# Fitting a minibinder to a sigma-70 region 2 protein

The target is an RNA polymerase sigma-70 region 2 domain-containing protein from a Flavobacteriales bacterium. Its site is mostly helical and mixes hydrophobic, polar and charged side chains.

Target sequence: MSDQELLEGLRAHDRKVVERVYELVRPGLIKYVRDNSGTRDEALDIIQEAMLVAYLHITGPDFALTSALGTYVQGIGRNLWLKHLERYKKRYTPESHLRRSDNEA

Starting binder, 74 residues: KIKSIIFNWPDAIKKLLERIKDIDDDDKKKIQKLIDKIQKVVKNTDDEDVLKDLKKELAKLLRKLFKLFLIIDD

Structure prediction before any mutation:
Amino acid sequence: MSDQELLEGLRAHDRKVVERVYELVRPGLIKYVRDNSGTRDEALDIIQEAMLVAYLHITGPDFALTSALGTYVQGIGRNLWLKHLERYKKRYTPESHLRRSDNEA
Amino acid sequence: KIKSIIFNWPDAIKKLLERIKDIDDDDKKKIQKLIDKIQKVVKNTDDEDVLKDLKKELAKLLRKLFKLFLIIDD
């Protein structure tokens, strides 16, 4: 299935295309999340969110696909996982905390 | 800004809602009325605290509806 067919299917809410895109990105995102301090269940959540974000971008007025669609969705998922890790670090505060030393410099 | 990020989300929710087969007509109508109200507020305010709250509510609803639409066998 071509990238154009995948794109058009996502825009049309074609369940078979949505499932095809999910299967394209699933192994890579599971591996990425598990290699980066996550669980398989967290990876599955990330994949669903990545597909939602991609869907919202694809239906936007200025979307232009510049890579393979699977690569595009996988990139979104990796960025979502990195943001998740940033939020986790902020919620877990060690005994000492860091201050910005250049606040008024 | 938050306004530009969420501007198209109400329309995306309406489209997803039309594609979910196993939703009761009364629940569909309630969600459509809520989304119409949120869409009007998004268009008519620049208050970032209000928009941040609306983003949170829209994201929660989008996530639930997209999960129902996706229904992946486990």
């Amino acid at each position: 299935m071509s990238d154009q067919e995948l794109l058009e299917g996502l825009r049309a809410h074609d369940r078979k295309v949505v499932e095809r895109v999910y299967e394209l990105v699933r192994p890579g995102l599971i591996k990425y999340v598990r290699d980066n301090s996550g669980t398989r269940d967290e990876a599955l959540d990330i994949i669903q969110e990545a597909m939602l974000v991609a869907y919202l971008h694809i239906t936007g007025p200025d979307f232009a696909l510049t890579s393979a669609l699977g690569t595009y969705v996988q990139g979104i998922g990796r960025n979502l996982w990195l943001k998740h890790l940033e939020r986790y670090k902020k919620r877990y505060t060690p005994e000492s905390h860091l201050r910005r030393s250049d606040n008024e410099a | 800004k938050i306004k530009s990020i969420i501007f198209n989300w109400p329309d995306a929710i309406k489209k997803l809602l039309e594609r979910i087969k196993d939703i009761d007509d009364d629940d569909k109508k309630k969600i459509q009325k809520l989304i119409d109200k949120i869409q009007k507020v998004v268009k008519n305010t620049d208050d970032e605290d209000v928009l941040k709250d609306l983003k949170k509510e829209l994201a929660k609803l989008l996530r639930k509806l997209f999960k129902l639409f996706l229904i992946i066998d486990d």

Every structure and effect on binding here is computed, not measured. Each trial mutates the working design, meaning the best binder so far.

## Binder helices 1 and 3

Trial 1 makes N8S in helix 1 and L62A in helix 3; the starting design has no reliable placement from which to read contacts. The variant is a stronger predicted binder and becomes the working design. S8 hydrogen-bonds to target T59, and A62 rests against target L52. Alanine may let the helix approach more closely, though either mutation could be responsible.

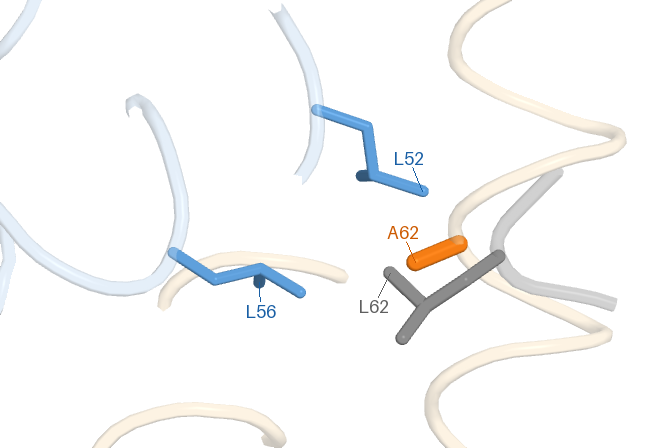
L62A near target L52 and L56, with the old side chain gray, the new orange and target residues blue. These views use one predicted model apiece and draw its polar contacts as dashes; the text counts only contacts that most of the models share.

Trial 2 combines L16F, A62D and I72S. L16 grazes target H13 and Y55, A62 meets target L52, and I72 has no steady partner. Predicted engagement wanes, and the variant cannot be placed reliably. A carboxylate against leucine is one plausible cause.

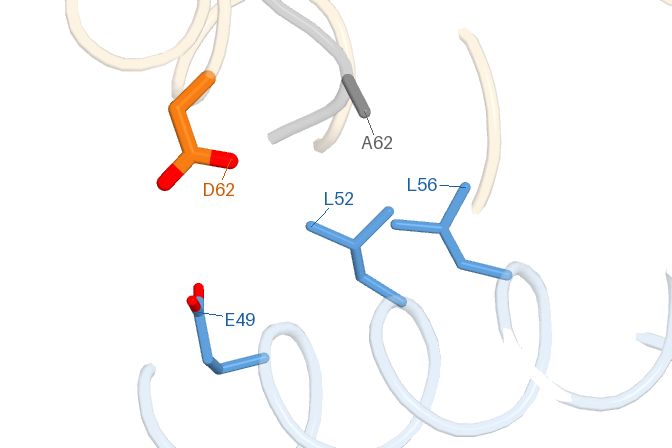
A62D laid onto the earlier design's pose, near target E49, L52 and L56.

Trial 3 makes A12S and F69I. Binder A12 touches target Y55 and T59, while F69 lies against target R15 and V18. Modelled affinity moves downward, and no dependable pose emerges. Added polarity or the missing aromatic ring may spoil the packing.

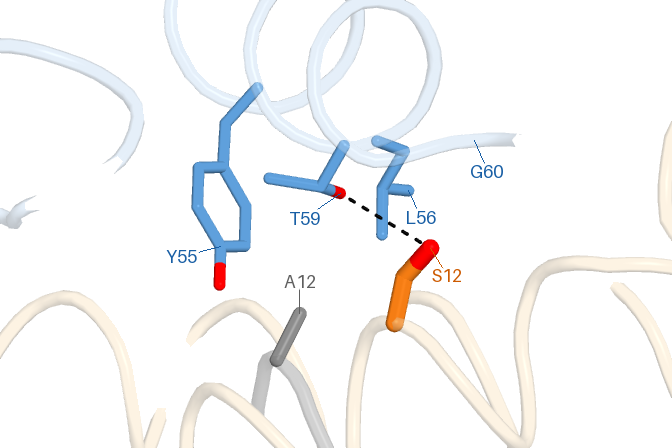
A12S near target Y55, L56, T59 and G60.

Trial 4 introduces K21D, A59Y and I71P. A59 only brushes target L52, and the loop residues K21 and I71 lack steady partners. The variant is a far stronger predicted binder, and all three mutations are kept. Y59 hydrogen-bonds to target E49 and covers target L52, V53 and L56. Tyrosine suits a hydrophobic patch with an acidic edge and probably contributes, although D21 and P71, still without steady contacts, could act through the binder's shape.

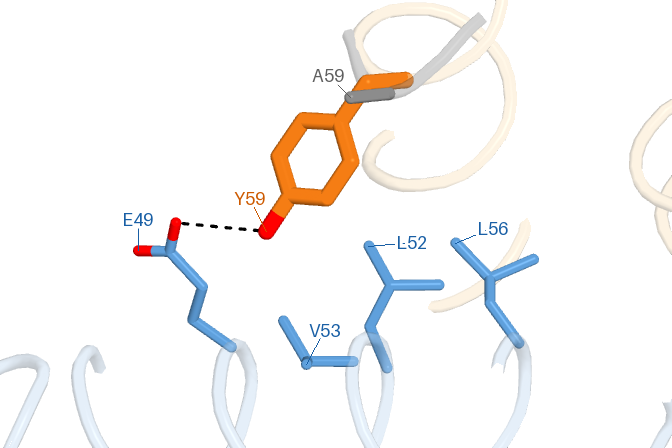
A59Y near target E49, L52, V53 and L56.

## Around target H13 and L52

Trial 5 pairs R19Y with I72Q. R19 hydrogen-bonds to the backbone of target H13, and I72 now sits against target Y22 and Q48. Computed engagement wanes sharply. Y19 still touches target H13 but loses that bond, and Q72 finds no steady partner; either loss could matter.

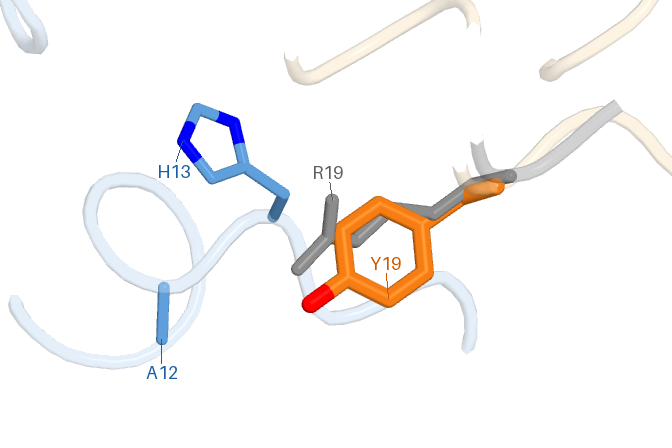
R19Y near target A12 and H13.

Trial 6 makes R63I and L70T. R63 touches target L52, while L70 touches target V18 and E19 and bonds through its backbone to target Q48. Predicted affinity hardly moves, and the working design stays. I63 still meets target L52, and T70 retains target V18 and the backbone bond, which may explain the tolerance.

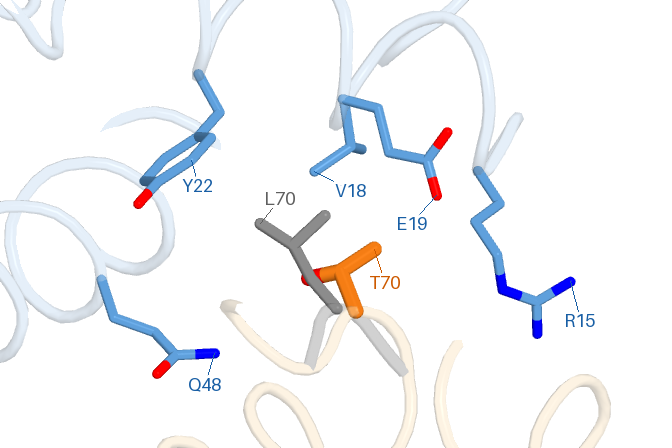
L70T near target R15, V18, E19, Y22 and Q48.

Trial 7 combines K15T, Y59M and F66D. K15 touches target H13, Y59 spans the patch beside target E49, and F66 nestles among target V18, M51, L52 and Y55. The variant is a far weaker predicted binder, with no reliable placement. Burying a charge at binder position 66 is a likely cost, inseparable here from the other changes.

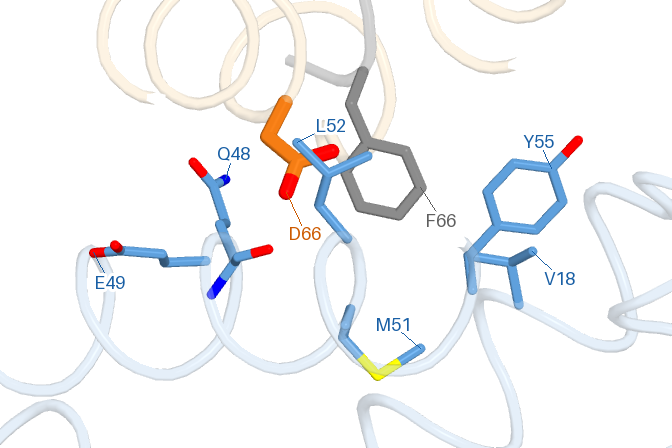
F66D near target V18, Q48, M51, L52 and Y55.

Trial 8 makes K15A, L16F and A62V, at residues touching target H13, Y55 and L52 respectively. Modelled engagement falls steeply. Those contacts survive and V62 also reaches target L56, but Y59 loses target V53. Branched valine may push helix 3 outward, or F16 may crowd the interface.

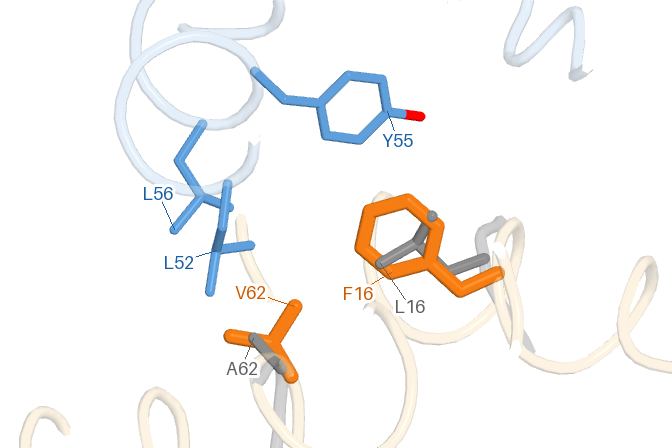
A62V and L16F near target L52, Y55 and L56.

Trial 9 makes L16I and R19K, where L16 meets target Y55 and R19 bonds to target H13 and R15. Expected affinity stays about level, and neither mutation is kept. I16 preserves the packing, while K19 still touches target H13 without bonding to it. That bond seems dispensable, so its loss alone probably does not explain trial 5.

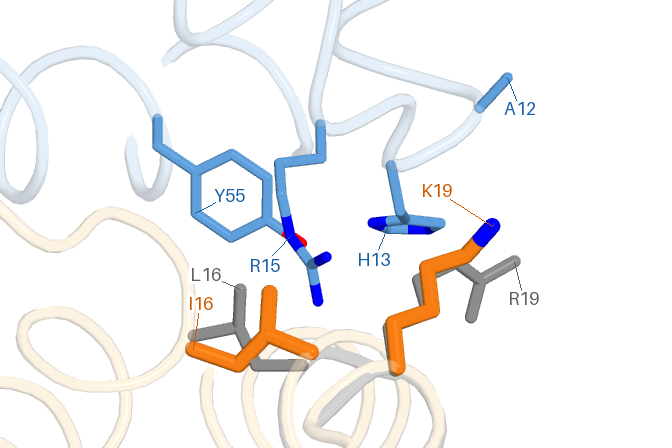
R19K and L16I near target A12, H13, R15 and Y55.

## Helix 3 and the binder's tail

Trial 10 pairs A12G with I72R. Binder A12 now only skims target Y55, L56 and T59, while I72 rests on target Y22 and Q48. The variant is a weaker predicted binder. G12 makes only glancing contact, and R72 has no steady partner. The tail may lose a hydrophobic anchor, and glycine may loosen helix 1.

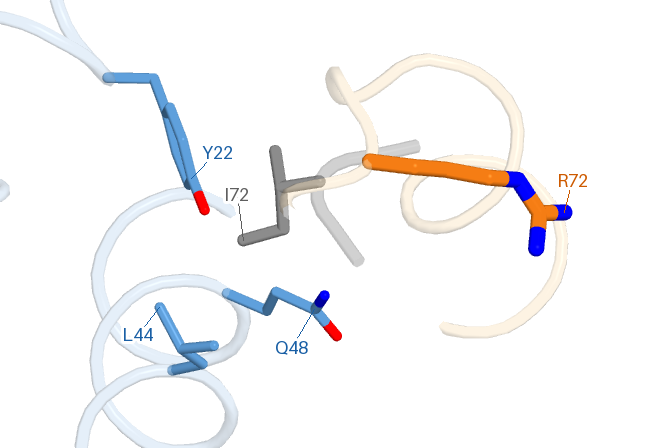
I72R near target Y22, L44 and Q48.

Trial 11 makes K15L and A62M, opposite target H13 and L52 respectively. Predicted engagement drops greatly. L15 retains target H13, and M62 touches target L52, Y55 and L56, so lost contacts do not explain the result. Binder position 62 may have little room: leucine, aspartate, valine and methionine all occur in designs that trail their alanine counterparts, though always alongside other changes.

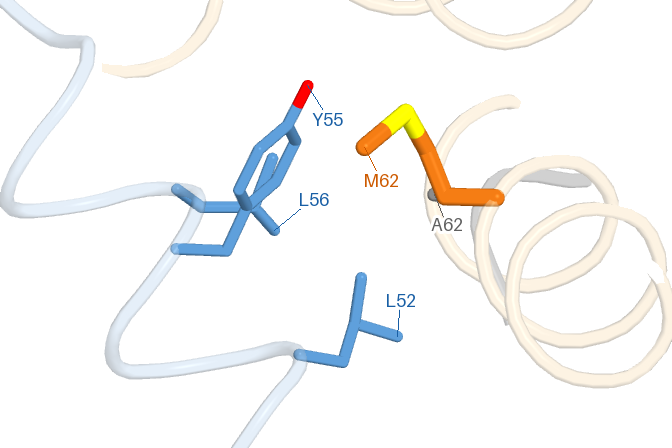
A62M near target L52, Y55 and L56.

Trial 12 introduces R63H and F69Y. R63 lies against target L52, and F69 against target R15 and V18. Computed affinity moves downward. H63 adds contact with target E49, and Y69 bonds to the backbone of target H13, but F66 loses target V18 and R19 loses its backbone bond to target R15. The cause is unclear; an added hydrogen bond guarantees no gain.

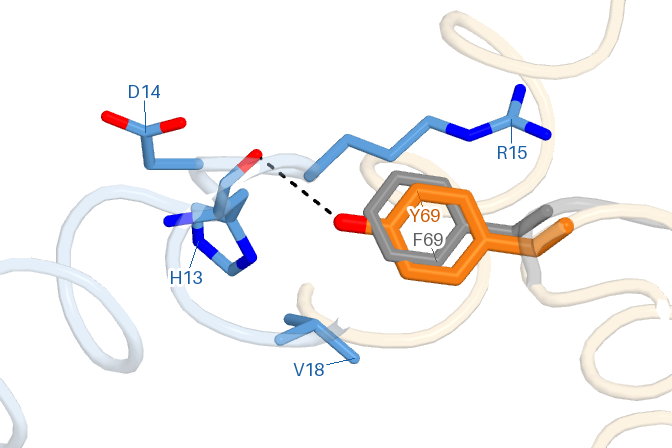
F69Y near target H13, D14, R15 and V18.

Trial 13 makes L70R and I72F. L70 covers target V18 and E19, and I72 covers target Y22 and Q48. The variant is a much weaker predicted binder. R70 forms a salt bridge with target E19, and F72 reaches target V18 and M51, while K15, L16 and F66 lose contacts. A bulkier tail may shift the helices.

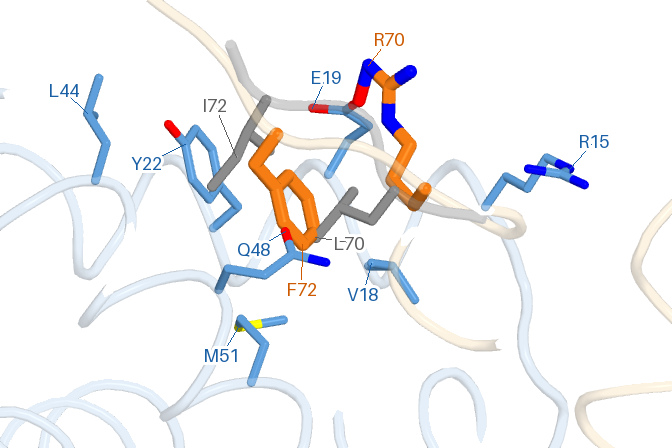
L70R and I72F near target V18, E19, Y22, Q48 and M51.

Trial 14 combines Y59L with I72R. Y59 bonds to target E49 and covers the adjacent hydrophobic patch; I72 meets target Y22 and Q48. Modelled engagement wanes. L59 merely grazes target L52 and L56, and R72 scarcely reaches target Q48. Thinner packing at either position could account for this.

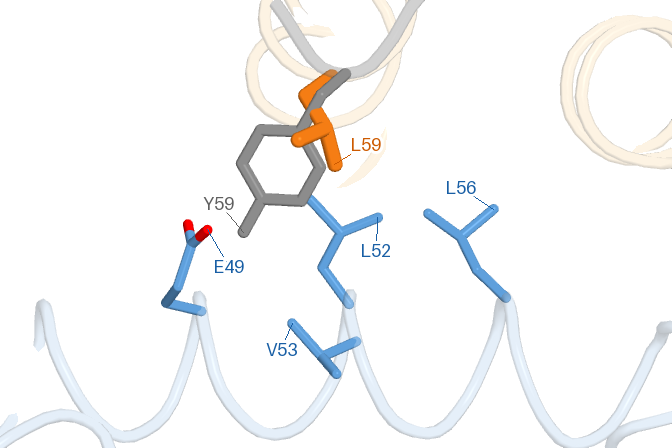
Y59L near target E49, L52, V53 and L56.

Trial 15 makes L70F and D74N. L70 sits on target V18 and E19, while D74 brushes target R26, R40 and L44. Predicted affinity declines. F70 adds target Y22 and N74 stays peripheral, but K15, L16 and F66 lose the same contacts as in trial 13. Tail bulk may again disturb the fit.

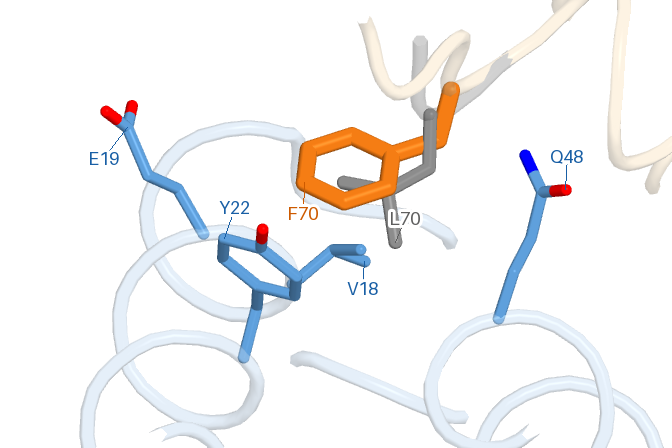
L70F near target V18, E19, Y22 and Q48.

## The helix faces opposite target H13, E49 and Y55

Trial 16 makes K15A and L16M, at residues touching target H13 and Y55 respectively. The variant is a stronger predicted binder and becomes the working design. A15 retains target H13, and M16 only skims target Y55. Elsewhere, L68 gains a backbone bond to target R15, and L70 reaches target M51. The pair may let the binder settle better, which suggests that K15A alone does not explain trial 8.

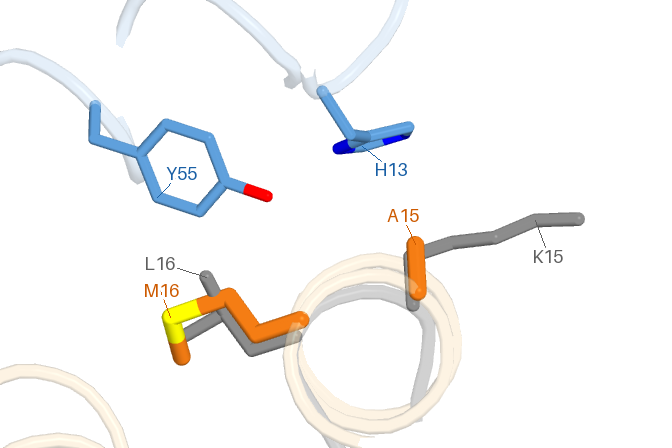
K15A and L16M near target H13 and Y55.

Trial 17 combines L58I, R63K and L68Y. L58 has no steady partner, R63 touches target L52, and the L68 backbone bonds to target R15. Predicted engagement persists essentially unchanged, so the working design stays. K63 adds a salt bridge with target E49, while I58 and Y68 behave like their predecessors. Competition from water may limit the bridge's value.

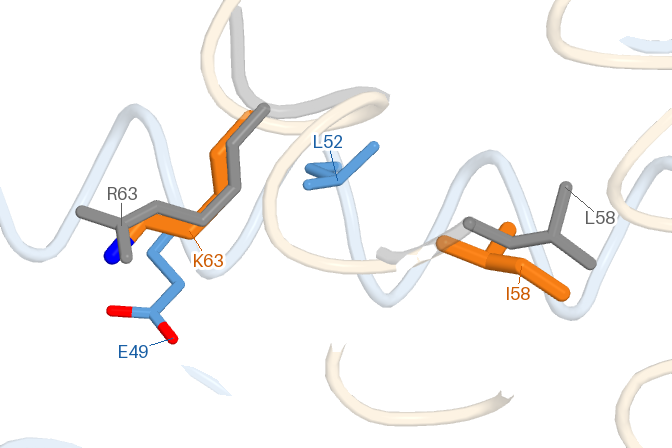
R63K and L58I, shown with target E49 and L52.

Trial 18 makes A12V and R19H. Binder A12 lightly touches target H13, Y55, L56 and T59, while R19 bonds to target H13 and R15. Computed affinity moves downward. V12 presses against target Y55 and T59, H19 loses the hydrogen bonds, and A62 loses target L52. Valine may act as a wedge, or histidine may lack the reach.

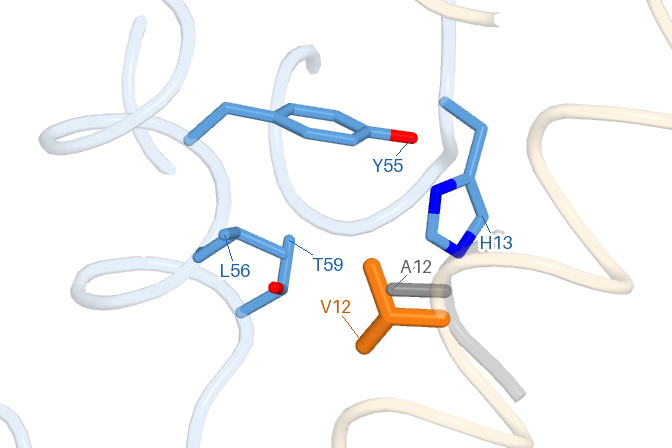
A12V near target H13, Y55, L56 and T59.

## The whole interface

The best design comes from trial 16 and carries N8S, K15A, L16M, K21D, A59Y, L62A and I71P. It is predicted to bind far better than the start, with a confidently modelled interface.

Final sequence: KIKSIIFSWPDAIKAMLERIDDIDDDDKKKIQKLIDKIQKVVKNTDDEDVLKDLKKELYKLARKLFKLFLPIDD

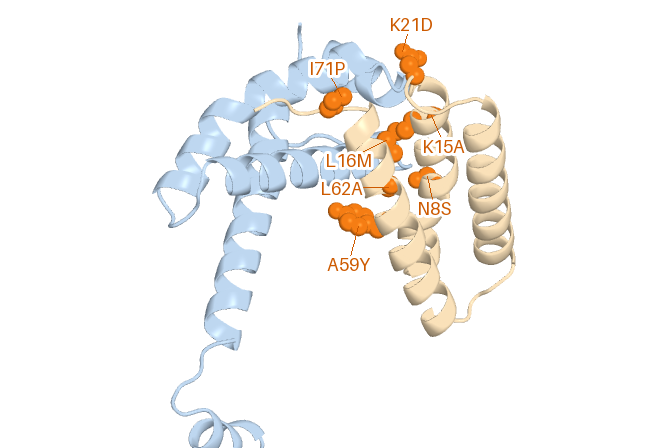
The final complex, with the target pale blue, the binder pale orange and side chains that differ from the start as orange spheres.

The predictions favor aromatic packing from helix 3: Y59 beside target E49, L52, V53 and L56; F66 among target V18, M51, L52 and Y55; and F69 against target R15 and V18. They favor a small alanine at binder position 62 and moderately sized tail residues, L70 and I72, near target Y22 and Q48. In helix 1, W9 covers target L56, and the preferred combination is A12, A15, M16 and a long, positive side chain at position 19.

Because the mutations come in groups, these preferences remain inferences. The predictions argue against bulk or charge at binder position 62, charge at 66, losing the ring at 59, polar residues at 72 and larger residues at 70 or 72. They favor a close overall fit above an added salt bridge or hydrogen bond.